A histidine on one helix of the target, a phosphoribosyltransferase, offers a ring that can both pack against other side chains and form hydrogen bonds. Around it lie a leucine, a lysine and acidic residues, with a tyrosine on a nearby loop. The binder is an antibody Fv, and residues are numbered sequentially along each chain. Every structure and binding outcome here is a computer prediction, with no laboratory measurement behind it.

Target: MESVIWDKYIHLLNEIQFEDFDLIVAIGSGGIIPAAFIQKKLNIPMRIININYRDPSHKPKYDDAVLLEEKGFPMKNKKILLVDDVSRTGKTLKKAKKYLNGNIIKTFTINGEGDYSFYNQEECLLMPWASIRVVK

Starting Fv: VH: QVQLTESGPGLVAPSQSLSITCTVSGFTHTKYDAHWVRQPPGKGLEWLVVIGSNDDKSYNSALKSRLSISKDNSKSQVFLKMNSLQTDDTAMYYCARDNPIQYWGQGTTLTVSS VL: DIELTQSPATLSVTPGDSVSLSCRASQSVSFLVHWYQQKSHESPRLLIKYTDVRASGIPSRFSGSGSGTDFTLSINSVETEDFGMYFCQQAKSGSRTFGGGTKLEIK

The predicted pose of the binder on its target:
């Protein structure tokens, strides 16, 4: 398992020449931390959407991602940077793009295919924030 | 497409000075780090100097007293000057850019010979 | 100054072999090592940046690893276009240096 330390993450982020965007949309929960760092760099508004296809019992509940956030923050005619940490199948990104229909969308992932990415590999990455303990 | 083209004198006598110009084309943005790197015939790469997008400079410590770098953004040019040339300064001279270095010119040969 | 020692100086292999090239720094450079390929009569080409990040367009058979003072470039299943010189570079602030290179050649 490959590890991404904080200093390397910052170096990789600083290399990216982002286009001009109107809005960052983070896919929670994995996309929130990367999106916050990108927002620091771009200094533009950020929104969070949640897409969850599993219930708390860990049993598969849906084939597709389900948008969990309230409907009705419509965005039209915006250029959006859509952010997630990992994209394996593309299902989450596809669902998010459908929700954001009517906009120009570019994607960022730490690991996976995207218009911007750090890695695109099958090996798992250990994120710098993986050592943060979850509060019960 | 990004291209870097070096132009220099080719042949120079010992003790003279080198002036090489790098012309950068095909870029859509104006902020970049620019480097000079040399390679003696049949040998490895030797980094010489960088000028950053903010005009900060850093030099190969062994050669610092003989090197200067400058740029002219209006002409998309980077300049290397090197004084007190000796025969062991004979090399291919590359201009290169970004950090890490990603774009390289094709190089220009300098021969220092009596 | 930080010296980089690459080994072996020459590595003779058959296409399809997997190989590892070593780069050792005289003092810690953290993760700030880059790898370049140079084919005969060509300019260098960036392969791996920051120890283990492939540059754009670099095939997945190239990978990097290491930290601190010991770094490795790995080529899984060498192809005929991979023969040439490989240089590591340290980019810790202040100075930059290249290693002496490893020649990858056909057996």

At the outset, light-chain Phe31, Leu32 and Tyr50 surround that histidine, His11. Each candidate is made from the template, the best design so far, and compared with it.

The first candidate is light-chain L32R/R54K. Leu32 packs against the target's His11, while Arg54 only grazes its Asn120 and Gln121. Predicted binding is weaker, and the model cannot place the Fv with confidence. A charged arginine may be a poor substitute for a nonpolar contact with the histidine ring, although either mutation could be responsible.

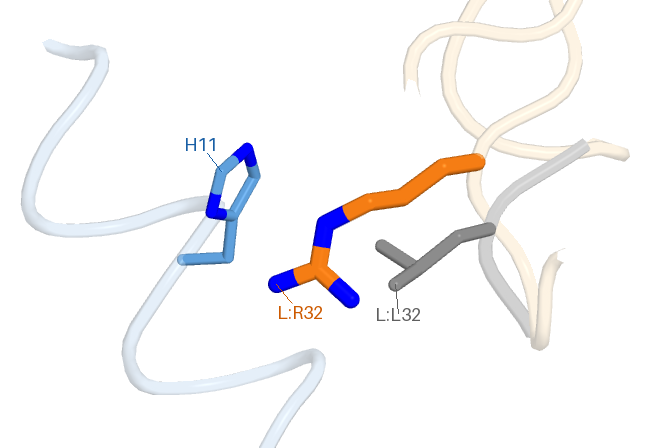
Light-chain L32R beside the target's His11, with the old side chain in gray, the new one in orange and target residues in blue. Each close-up shows one of several predicted models, with close polar atoms joined by dashes; the text counts only contacts that most of the models share.

Light-chain Y50F/D52W alters two residues of CDR-L2. Tyr50 rests on the target's His11 and Leu12. Asp52 forms a salt bridge with its Lys8 and a hydrogen bond to its Tyr119, but also lies near the like charge of its Glu2. The predicted effect is negative, and no reliable pose emerges. The pair removes a hydroxyl and a carboxylate, so lost polar interactions are a plausible cause, as is the bulk of tryptophan.

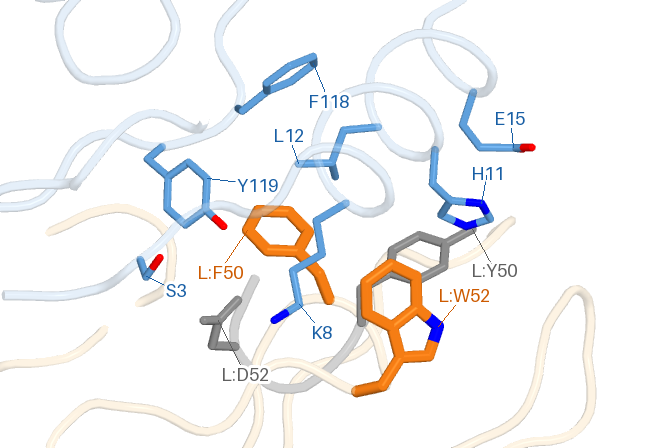
Light-chain Y50F/D52W among target residues including Lys8, His11, Leu12 and Tyr119.

In light-chain T51R, the threonine being replaced has no steady contact with the target. By the model, this candidate is less likely to bind, and its position on the target is uncertain. A long, positive side chain may be unwelcome so near the target's Lys8.

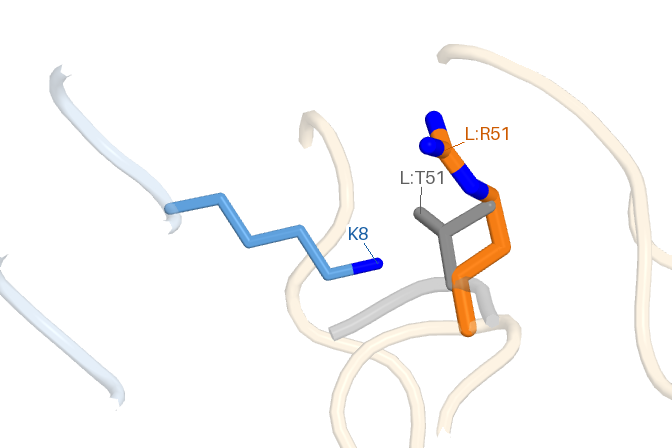
Light-chain T51R near the target's Lys8.

Light-chain L32F changes the leucine that touches the target's His11, this time alone. Predicted binding is stronger, and the candidate becomes the template. Phe32 still packs on His11, and its flat ring probably suits the histidine better than a branched chain does. The neighbors adjust too: light-chain Tyr50 gains a hydrogen bond to His11, and Asp52 now packs on the target's Tyr119. The gain comes even though light-chain Lys49 loses its packing and salt bridge with the target's Glu15.

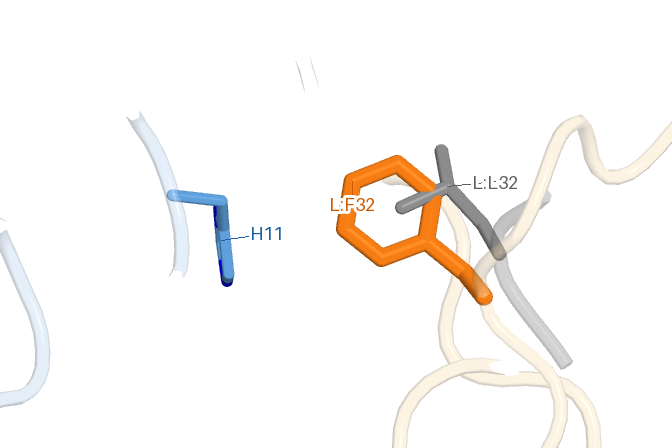
Light-chain L32F beside the target's His11.

Next comes light-chain T51A, at a threonine that in this template just brushes the target's Lys8. Predicted binding is essentially unchanged, so the template stays. Alanine makes the same faint contact. Taken with the arginine result, this suggests that the position contributes little but is best kept small and uncharged.

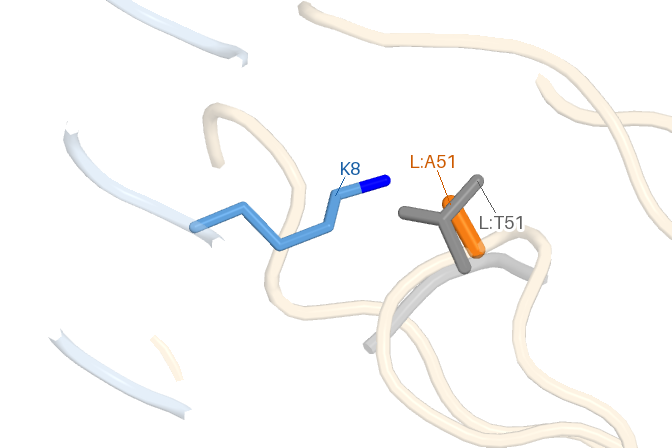
Light-chain T51A near the target's Lys8.

Light-chain F31Q/D52W replaces Phe31, which lies across the target's Asp7, Lys8 and His11, and Asp52, which engages its Lys8 and Tyr119. Predicted binding is greatly reduced, with no trustworthy pose. Glutamine lacks the broad face of a ring, and tryptophan cannot pair with lysine's charge as aspartate does. Both hold on the same lysine in the template, which may explain the size of the loss.

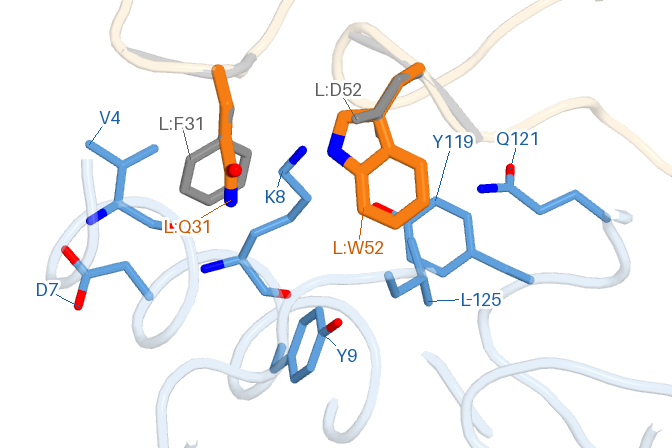
Light-chain F31Q/D52W laid onto the template's pose, with target residues including Val4, Asp7, Lys8 and Tyr119.

Light-chain F31Y/D52E changes the same two partners of the target's Lys8, adding a hydroxyl to one and a methylene to the other. The predicted effect is strongly negative, and again the model finds no convincing placement. Ring and charge both survive, so the trouble may be geometric: the hydroxyl could crowd the helix, or glutamate could overshoot its partners. The candidate cannot tell us which.

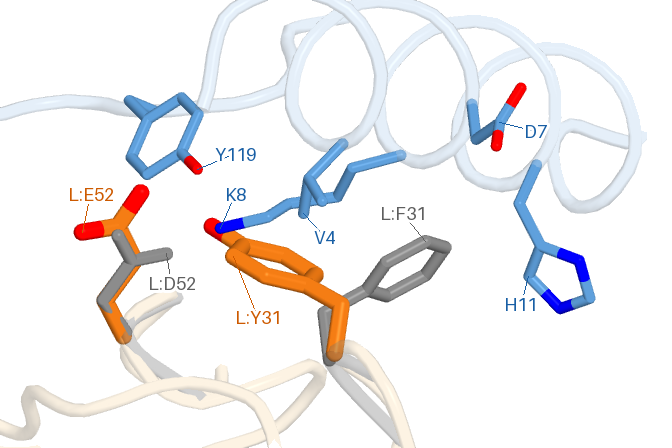
Light-chain F31Y/D52E laid onto the template's pose, with the target's Val4, Asp7, Lys8, His11 and Tyr119.

Light-chain Y50S tests Tyr50, which now hydrogen-bonds to the target's His11 and Glu15 and packs against both, as well as Leu12. This candidate is far less likely to bind, by the model, and has no dependable pose. Serine keeps a hydroxyl, but presumably cannot reach the same partners or cover the leucine. Since this is a single mutation, the loss can be assigned to position 50.

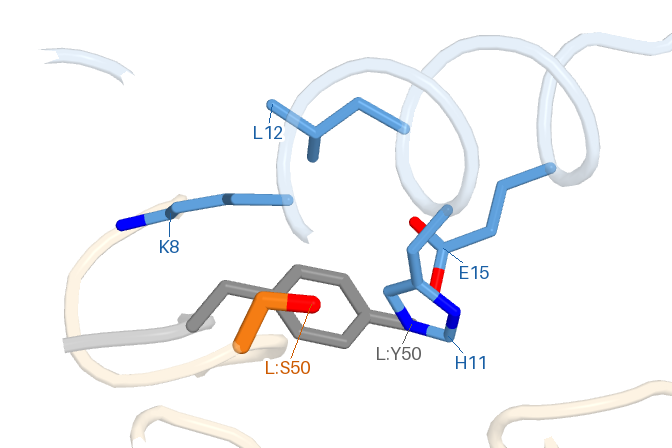
Light-chain Y50S with the target's Lys8, His11, Leu12 and Glu15.

Heavy-chain N99P sits in CDR-H3, where the asparagine makes only glancing contact with the target's Glu15. Predicted binding is improved, and the mutation joins the template. Pro99 packs against Glu15. Its compact ring probably fits along the nonpolar stem of the glutamate, and next to the existing heavy-chain Pro100 it may also stiffen the loop.

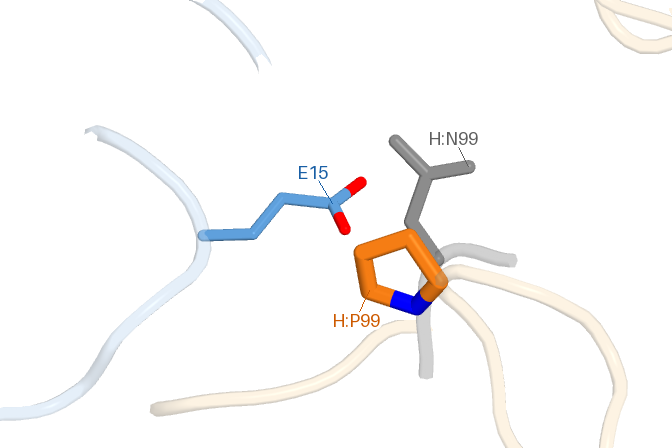
Heavy-chain N99P beside the target's Glu15.

Heavy-chain K31N replaces a CDR-H1 lysine that lightly touches the target's Gln17. Predicted binding is weaker. Asparagine keeps the light touch, and light-chain Tyr50 even gains a backbone hydrogen bond to the target's Lys8, so the contacts do not explain the decline.

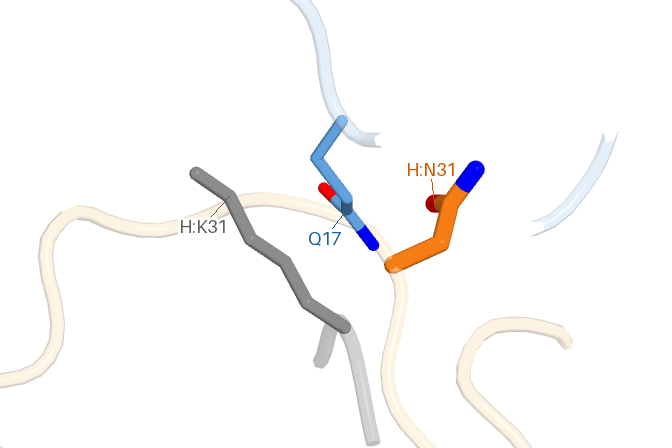
Heavy-chain K31N near the target's Gln17.

Another candidate combines heavy-chain Y32K with light-chain F32Y. The heavy-chain tyrosine has no lasting contact with the target, while the light-chain phenylalanine packs on its His11. The predicted effect is negative. The new lysine makes no steady contact either, and the new tyrosine still packs on His11. An awkwardly placed hydroxyl or a disturbed CDR-H1 might be the cause, but the contacts reveal neither.

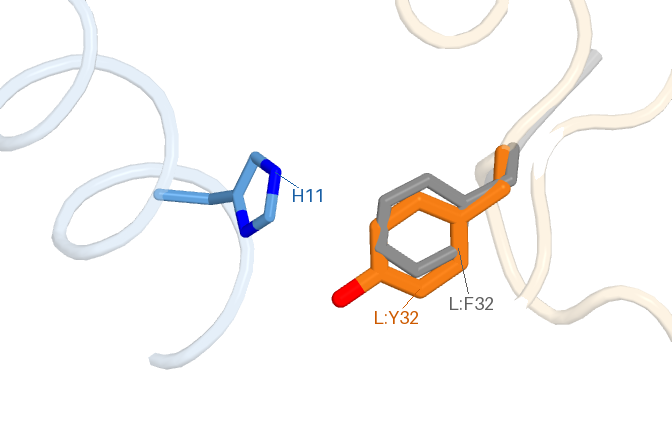
Light-chain F32Y beside the target's His11.

Heavy-chain P99Y exchanges the proline that lies against the target's Glu15. Predicted binding is reduced. Tyrosine, although larger, hardly touches Glu15, much like the original asparagine. This position seems to reward compact shape or a constrained backbone more than size.

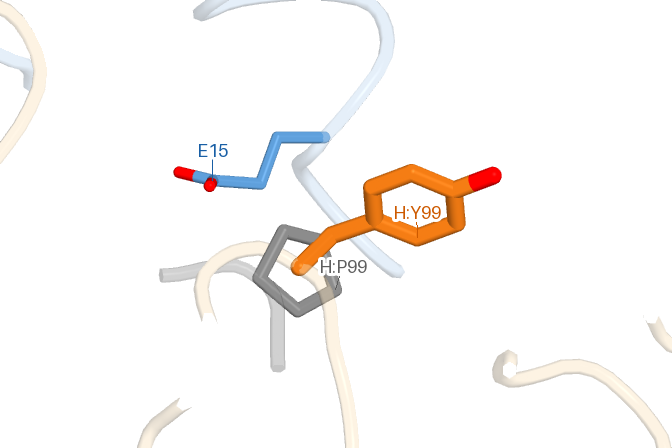
Heavy-chain P99Y near the target's Glu15.

Light-chain A55M/G94K changes one residue in CDR-L2 and one in CDR-L3, neither in steady contact with the target. By the model, the candidate is more likely to bind, and it becomes the template. The new side chains make no steady contact either. Light-chain Tyr50 gains a backbone hydrogen bond to the target's Lys8, but that bond also appears with heavy-chain K31N, so it is not a sufficient explanation. The benefit may come indirectly through loop shape, and neither mutation can be credited alone.

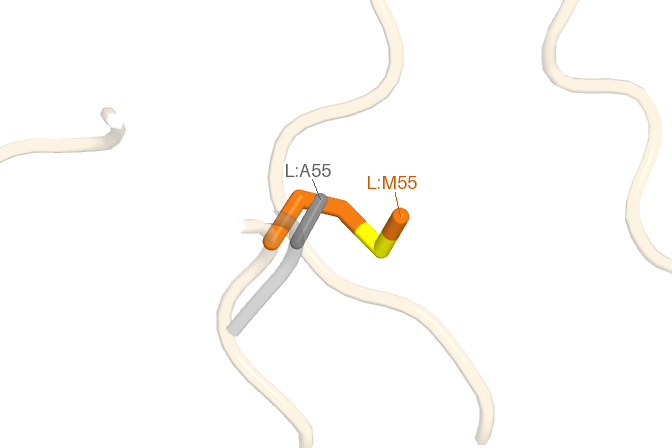
Light-chain A55M, with no target residue close enough to be drawn.

Heavy-chain D55G removes a CDR-H2 aspartate that has no persistent contact with the target. Predicted binding stays about the same, and the template is kept. Glycine is likewise out of contact, consistent with a position outside the interface.

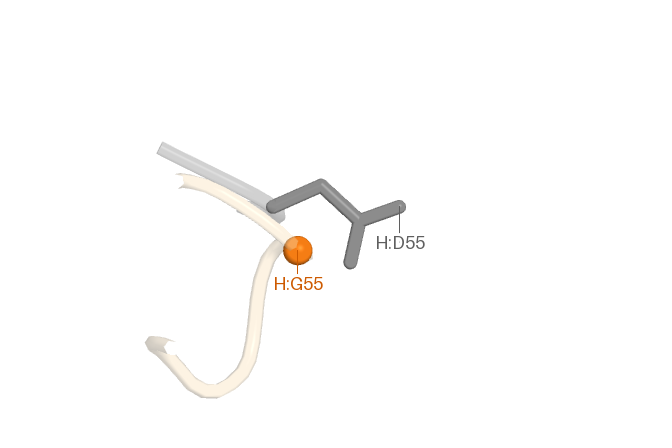
Heavy-chain D55G, with no target residue close enough to be drawn.

The best design overall carries light-chain L32F/A55M/G94K and heavy-chain N99P. Its predicted binding is far stronger than that of the starting Fv, though the modelled interface is only moderately confident.

Final Fv: VH: QVQLTESGPGLVAPSQSLSITCTVSGFTHTKYDAHWVRQPPGKGLEWLVVIGSNDDKSYNSALKSRLSISKDNSKSQVFLKMNSLQTDDTAMYYCARDPPIQYWGQGTTLTVSS VL: DIELTQSPATLSVTPGDSVSLSCRASQSVSFFVHWYQQKSHESPRLLIKYTDVRMSGIPSRFSGSGSGTDFTLSINSVETEDFGMYFCQQAKSKSRTFGGGTKLEIK

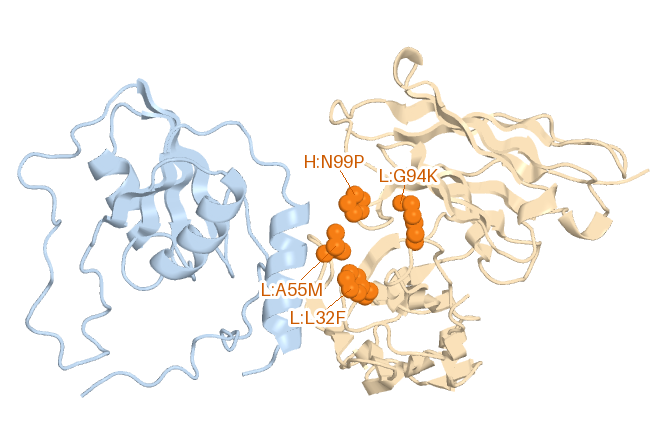
The whole final complex, with the target in pale blue, the binder in pale orange and side chains that differ from the start as orange spheres.

For this target, the predictions favor a cluster of light-chain aromatic rings around His11. Phe31 covers the helix at Val4, Asp7, Lys8 and His11, Phe32 meets the histidine, and Tyr50 combines packing on His11, Leu12 and Glu15 with hydrogen bonds. Light-chain Asp52 supplies a short acidic side chain between the target's Lys8 and Tyr119, and Val53 adds nonpolar contact with that tyrosine. On the heavy chain, a compact proline at 99 suits the target's Glu15. At the edges, the final model has light-chain Arg54 paired with the target's Glu123, and heavy-chain His29 and the backbone of Lys31 hydrogen-bonded to its Gln17.

The predictions argue against shrinking light-chain Tyr50, putting arginine at light-chain 51, placing tyrosine at heavy-chain 99 or swapping heavy-chain Lys31 for asparagine. They also favor leaving light-chain Phe31 and Asp52 alone, although those changes are tested only in pairs: even conservative substitutions, made together, sharply weaken predicted binding.